User: The target is bacterial ribosome-binding factor A.

Target sequence: MPRRRSRSSGRGAATGAARGYPRAARVNELCREILAEEVERIDDERLDLVTVTHVRVDPDLRHALVCFGRLGREEEVAAEALAEHRIRLQAAIGRQARLKRTPELRFEVDEVLAHAERIESLLRQAPPVERPPPTPDG

Starting binder: MKRLERIVEEIKKYLKYYEKLEKRVEEALKKIRNKEIREELENYLKKLKKFLKVLEERIKRLRRRIRRLEKKEKRQ

A model of the two together, with the target as the first chain:
Amino acid sequence: MPRRRSRSSGRGAATGAARGYPRAARVNELCREILAEEVERIDDERLDLVTVTHVRVDPDLRHALVCFGRLGREEEVAAEALAEHRIRLQAAIGRQARLKRTPELRFEVDEVLAHAERIESLLRQAPPVERPPPTPDG
Amino acid sequence: MKRLERIVEEIKKYLKYYEKLEKRVEEALKKIRNKEIREELENYLKKLKKFLKVLEERIKRLRRRIRRLEKKEKRQ
């Protein structure tokens, strides 16, 4: 009975021992990549300009927070679309990430796009932006 | 195929806008002394750089899909 079989811990990361913390970050980024590609495959125009920016998978694998933005804003429309496709998106993670449990996804708007107006205000009051992009109000 | 081309065009417009914003934040960080404002700009810049990289990768993927669809159209 080879008990050592279960302890070949070298599977963790770059051959180092004891790599628990980098594994969490690696799982998060793997899930982000999987979701980003799956969203691109969904034939739903509400998702055309959606970008998955960050994913955080809970340590117990029960839930994962998916942060997203939408070019042009209207994030409520995008959030509705993501929620409608939640089961498909969860299945993509289940197939490709090989986690012990497929997490339930929750979607949250990433403020990077919404924050742009405040950043522009901080940068300069003159010259004014003159609202050139179809992005949010100043 | 026309839809994908429109998506690429839209993403490029936003990419240019956010690239300009990135440069403006970098320039502002050279001048602004207020510690709280600098920290906010630095945090935003980190998020913005990641966002730009994701957009660039997405444009590359979409262009590959367009080329594949163009080849299929020629075979018909």

All structures and binding effects discussed here are predicted by computation, not measured.

What happens with tyrosine in place of the binder's Leu21 and lysine in place of its Leu55?

Model: Predicted affinity falls sharply, so the starting binder remains the running best. Tyr21 extends beyond target Ala116 to Glu117 and Glu120, and Lys55 adds hydrogen bonds to target Val50 and Thr51. However, binder Tyr17, Tyr44 and Arg65 lose their hydrogen bonds. Placing lysine's charge beside the target's nonpolar Leu71 may also be costly.

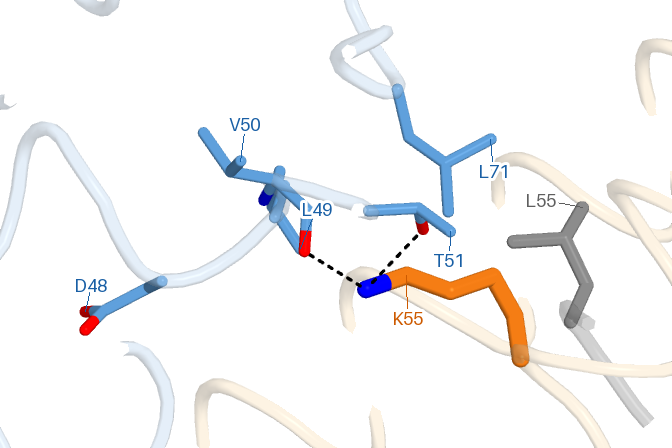
Lysine (orange) in place of Leu55 (gray), with target residues including Val50, Thr51 and Leu71 in blue. Each close-up shows one of several predicted models, with close polar atoms joined by dashes; some don't hold up in repeat predictions, and the text doesn't count them.

User: What about leucine in place of Val25 and tyrosine in place of Phe51?

Model: Predicted affinity holds about level, and neither swap is kept. Leu25 rests against target Ile119 and Leu123, which valine only grazes. Tyr51 meets the same target residues as phenylalanine, namely Thr51, Thr53, Leu71, Val112 and Leu113, suggesting that either ring fits.

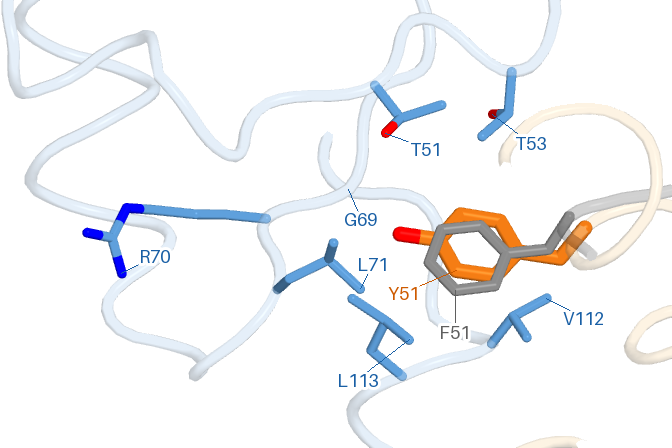
Tyrosine in place of Phe51, with target Thr51, Thr53, Leu71, Val112 and Leu113.

User: And histidine in place of Tyr14, isoleucine in place of Val25, valine in place of Ile32 and tyrosine in place of Leu62?

Model: Predicted affinity rises, making this candidate the running best. Ile25 firms up a marginal contact with target Ile119, and Tyr62 reaches target Glu40, whereas leucine has no lasting partner. His14 stays against target Leu71 but lacks tyrosine's bond to Gly72, and Val32 sits in the binder's loop without a stable contact. The added packing may explain the gain, though no swap is isolated.

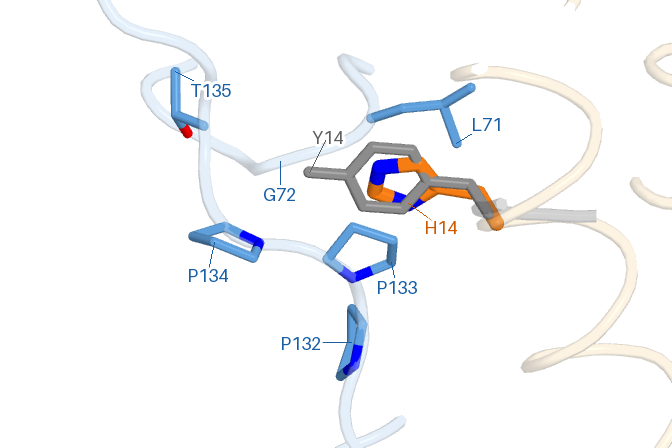
Histidine in place of Tyr14, with target Leu71 and Gly72.

User: What comes of tyrosine in place of His14 with asparagine in place of Arg61?

Model: The pair is computed to be unfavorable and is dropped. Tyr14 recovers the hydrogen bond to the backbone of target Gly72, but short, neutral Asn61 gives up arginine's salt bridge to target Glu40 and its contact with Glu37. That loss plausibly outweighs the recovered bond.

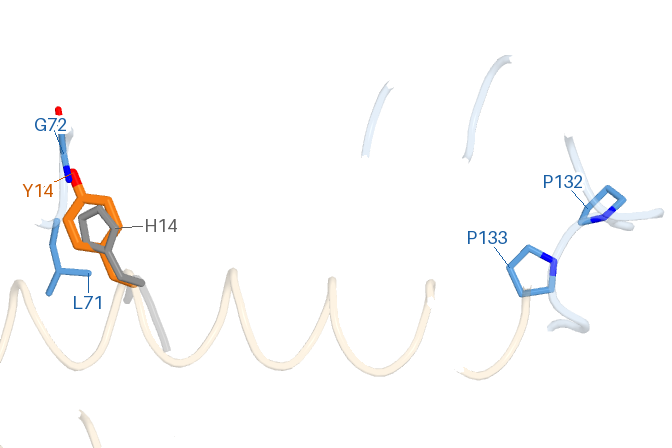
Tyrosine in place of His14, with target Leu71 and Gly72.

User: How about glutamate in place of Val54 and lysine in place of Arg61?

Model: Predicted affinity falls steeply, and the running best stands. Glu54 trades valine's packing against target Thr51 for a salt bridge to target Arg32, while binder Glu57 loses its own bridge to that arginine. Lys61 pairs with target Glu37 and Glu40. Charged groups must shed water to pair up, so the new bridges may not repay the lost packing.

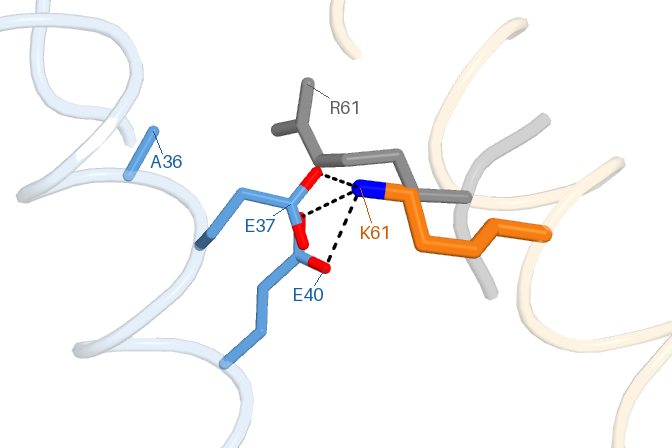
Lysine in place of Arg61, with target Ala36, Glu37 and Glu40.

User: What about threonine in place of Arg24 and arginine in place of Tyr62?

Model: Predicted affinity falls, so both are set aside. Thr24 still touches target Leu123 but cannot keep arginine's salt bridge to target Glu120. Arg62 lies against target Glu40 as tyrosine does, leaving the missing bridge as the more visible possible cause.

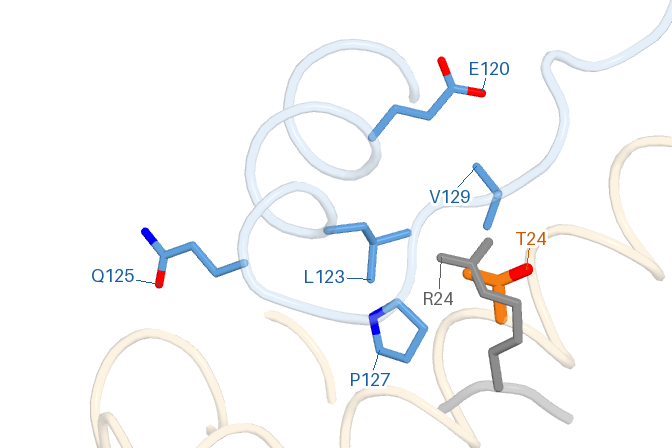
Threonine in place of Arg24, with target Glu120 and Leu123.

User: And glutamine in place of Arg58 with arginine in place of Lys60?

Model: This candidate is computed to be favorable and becomes the running best. Gln58 replaces a salt bridge to target Glu40 with a hydrogen bond, keeps the bonds to target Thr51 and the Val50 backbone, and loses the bond to the Asp48 backbone. Neither residue at binder position 60 holds a target contact. A compact, neutral amide may suit this polar site, but the contacts alone do not explain the gain.

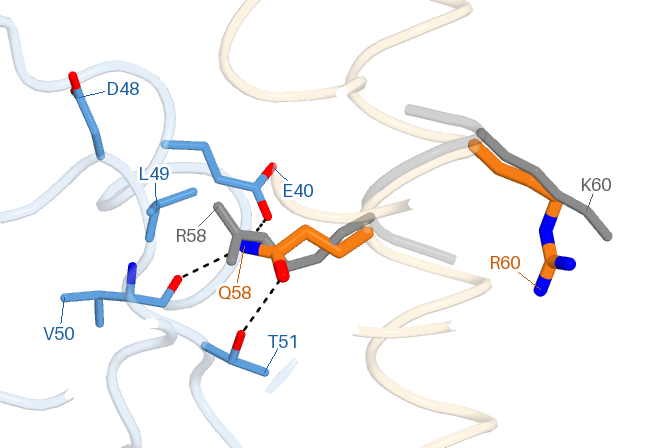
Glutamine in place of Arg58 and arginine in place of Lys60, with target Glu40, Asp48, Val50 and Thr51.

User: What happens with methionine in place of Tyr44, tyrosine in place of both Lys47 and Arg61, and histidine in place of Tyr62?

Model: Predicted affinity falls a long way, and none carries forward. Met44 retains target His115 and Ile119 but loses Ala116 and Val112, including the backbone hydrogen bond. Tyr61 touches target Glu40 without arginine's salt bridge. New hydrogen bonds from Tyr47 to target Asp110 and from His62 to target Glu40 apparently cannot compensate.

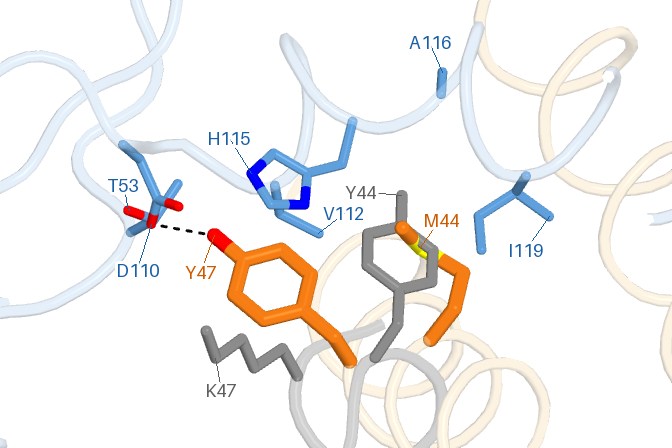
Methionine in place of Tyr44 and tyrosine in place of Lys47, with target Asp110, Val112, His115 and Ile119.

User: How about tyrosine in place of Lys50 and leucine in place of Val54?

Model: Predicted affinity rises, and both swaps join the running best. Where lysine has no stable partner, Tyr50 bonds to the backbone of target Thr53 and leans on His54. The longer Leu54 keeps valine's contact with target Thr51 and also reaches Thr53. Together they cover more of this target strand, which probably accounts for the gain.

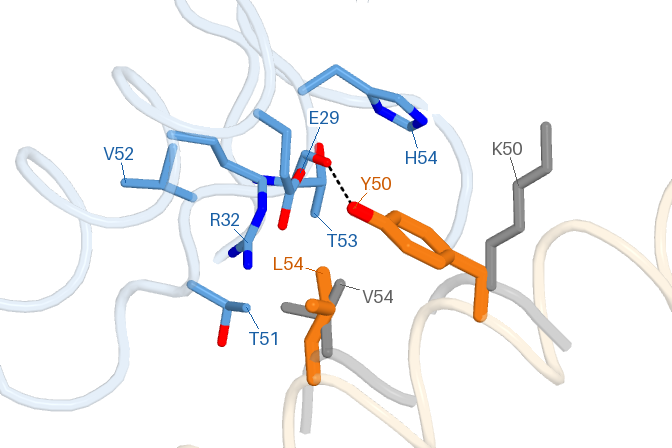
Leucine in place of Val54 and tyrosine in place of Lys50, with target Thr51, Thr53 and His54.

User: What about tryptophan in place of Ile11, lysine in place of Arg24, and methionine in place of both Leu41 and Lys47?

Model: The set is computed to be unfavorable and is discarded. Trp11 adds target Leu49 to its Leu71 contact, and Met47 settles against target Glu111 and Val112. But Lys24 loses the salt bridge to target Glu120, Met41 shifts from target Ile119 to Leu123, and binder Glu57 releases target Arg32. These disruptions may cost more than the added bulk earns.

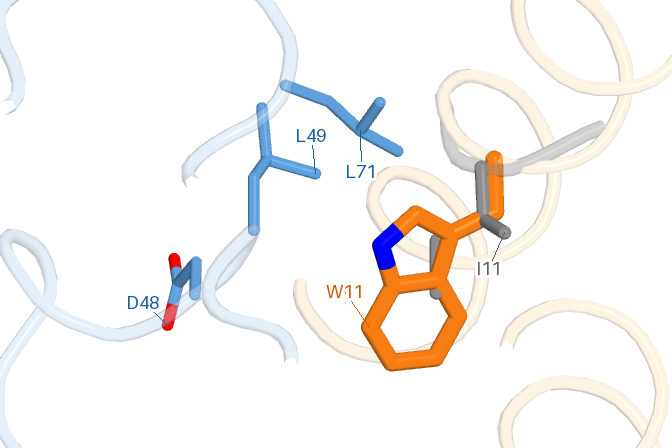
Tryptophan in place of Ile11, with target Asp48, Leu49 and Leu71.

User: And histidine in place of Arg3 with tryptophan in place of Tyr50?

Model: Predicted affinity is essentially unchanged, so the running best stays. His3 hydrogen-bonds to target Asp48, replacing arginine's salt bridges to Asp43 and Asp48. Trp50 preserves the bond to the backbone of target Thr53 while contacting Arg32 instead of His54. Both swaps may be tolerated, or their effects may cancel.

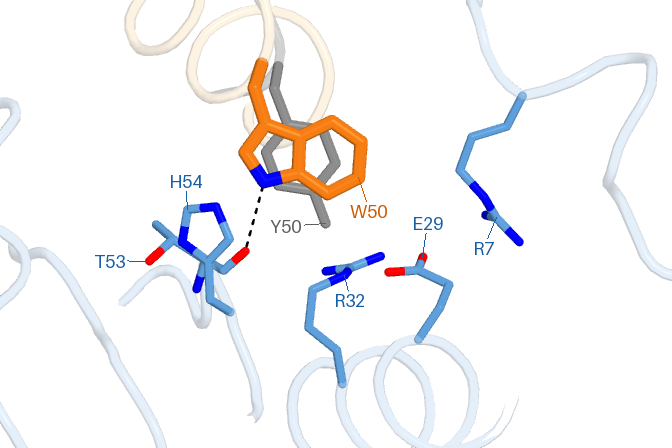
Tryptophan in place of Tyr50, with target Arg32, Thr53 and His54.

User: What comes of arginine in place of Ile7 and leucine in place of Lys31?

Model: The pair is computed to be about neutral and is not adopted. Arg7 stays against target Asp48, adding a salt bridge to it and a bond to the backbone of target Glu40. Leu31 meets target Val129 rather than Pro127. The contacts do not reveal why the extra polar links bring no net benefit.

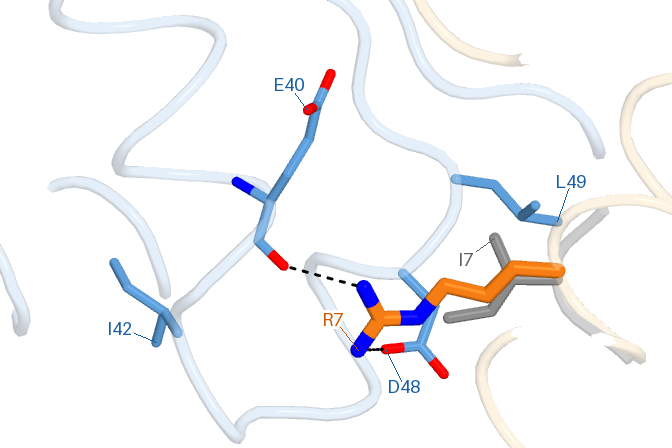
Arginine in place of Ile7, with target Glu40 and Asp48.

User: How about histidine in place of Ile7, tyrosine in place of Arg33, leucine in place of the binder's Glu40 and asparagine in place of Leu54?

Model: Predicted affinity falls heavily, leaving the running best as it is. Leu40 cannot make glutamate's hydrogen bond to target His115 or its salt bridge to Arg118. Asn54 exchanges packing against target Thr51 and Thr53 for hydrogen bonds to Arg32 and the Thr53 backbone, and binder Tyr50 slips off target His54. Either swap could be costly. His7 keeps target Asp48, while Tyr33 picks up target Pro132.

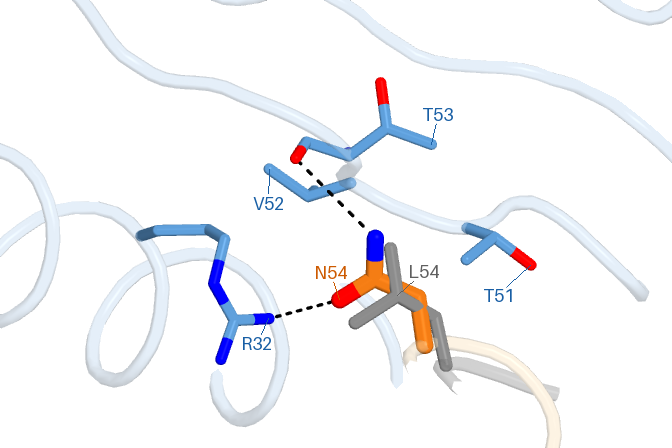
Asparagine in place of Leu54, with target Arg32, Thr51 and Thr53.

User: What about phenylalanine in place of His14 and glutamate in place of Arg33?

Model: Predicted affinity hardly moves, and neither is kept. In the running best, His14 now bonds to the backbone of target Gly72. Phe14 lacks that bond but lies against target Leu71 and Gly72, so ring packing may be enough. Binder position 33 only brushes the target with either charge.

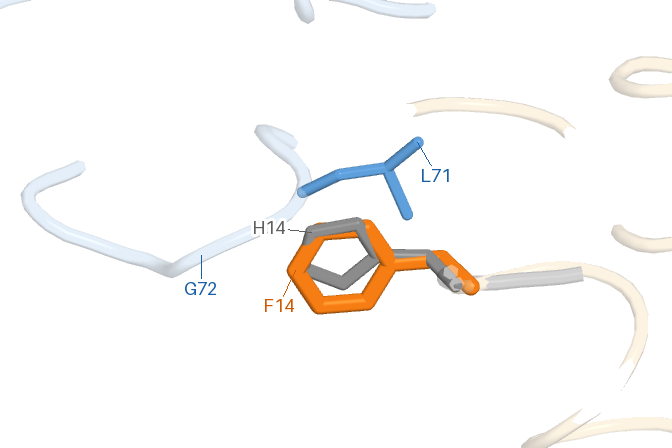
Phenylalanine in place of His14, with target Leu71 and Gly72.

User: And methionine in place of both Ile11 and Arg33, leucine in place of Gln58 and lysine in place of Arg61?

Model: This candidate is computed to be strongly unfavorable and is dropped. Leu58 cannot supply glutamine's hydrogen bonds to target Glu40, Val50 and Thr51, and Lys61 touches target Glu40 without a salt bridge. Leaving those polar groups covered but less well paired is a likely penalty. Met11 keeps target Leu71, and Met33 finds no lasting contact.

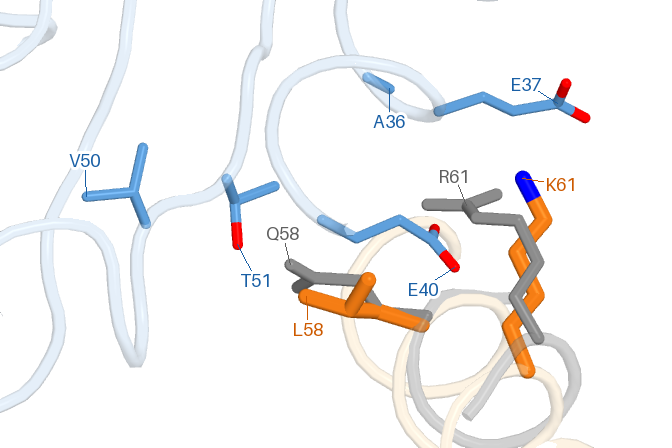
Leucine in place of Gln58 and lysine in place of Arg61, with target Glu37, Glu40, Val50 and Thr51.

User: What happens with lysine in place of Arg3 and valine in place of Tyr44?

Model: Predicted affinity stays about the same, and the running best holds. Lys3 preserves the salt bridges to target Asp43 and Asp48. Val44 loses target Val112 but keeps His115, Ala116 and Ile119, while binder Tyr18 gains contacts with target Leu71 and Glu117. Tyr44's hydrogen bond therefore seems dispensable, at least when other contacts adjust.

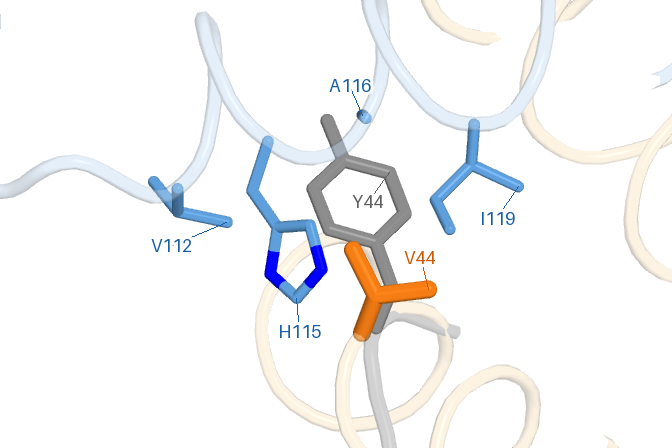
Valine in place of Tyr44, with target Val112, His115, Ala116 and Ile119.

User: How about phenylalanine in place of Tyr50, proline in place of Leu55, lysine in place of Arg61 and arginine in place of Tyr62?

Model: Predicted affinity falls sharply, and none is retained. Lacking the hydroxyl, Phe50 loses hold of target Thr53 and His54. Lys61 pairs with target Glu37 instead of Glu40, though Arg62 adds a bond to the backbone of target Asp48. Pro55 still touches target Leu71, but proline cannot donate a backbone hydrogen bond and may distort the binder's second helix.

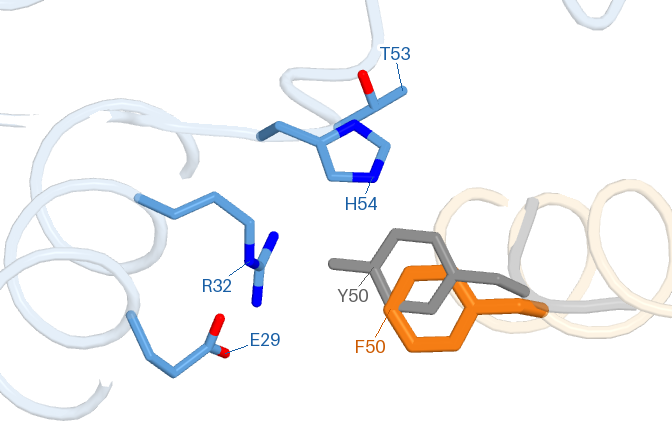
Phenylalanine in place of Tyr50, with target Arg32, Thr53 and His54.

User: Which candidate is best overall?

Model: It is the one that introduces Tyr50 and Leu54, having inherited His14, Ile25, Val32, Gln58, Arg60 and Tyr62. Its predicted affinity is far above the starting binder's, and its interface is modelled with confidence.

Final binder: MKRLERIVEEIKKHLKYYEKLEKRIEEALKKVRNKEIREELENYLKKLKYFLKLLEEQIRRYRRRIRRLEKKEKRQ

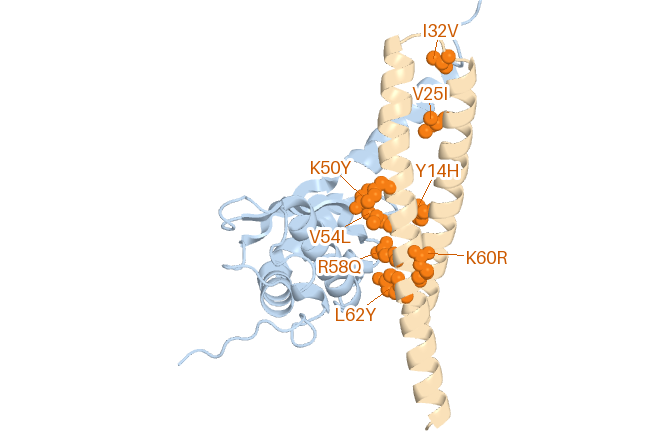
The final complex, with the target pale blue, the binder pale orange and side chains that differ from the start as orange spheres.

User: What does this target want from a binder?

Model: Because the swaps come in groups, preferences at single positions are inferences. The predictions favor a largely nonpolar center, with binder Ile11, Leu55 and a ring at position 14 against target Leu71, an aromatic residue at 51, and leucine at 54 over target Thr51 and Thr53. Binder position 50 suits a ring that can donate a hydrogen bond, such as tyrosine or tryptophan. Binder Tyr18, Leu21, Ile25, Leu41 and Tyr44 cover the target helix from Val112 to Glu120.

Around that center, the predictions favor well-placed polar partners: binder Gln58, Arg61 and Tyr62 at target Glu40, binder Arg24 at target Glu120, binder Glu57 at target Arg32, and binder Glu40 at target His115 and Arg118.

They argue against polar side chains at binder position 54, lysine or proline at 55, and leucine at 40 or 58. Predicted affinity also falls in every candidate that replaces binder Arg24 or Arg61, even with lysine, so keeping the charge alone may not be enough.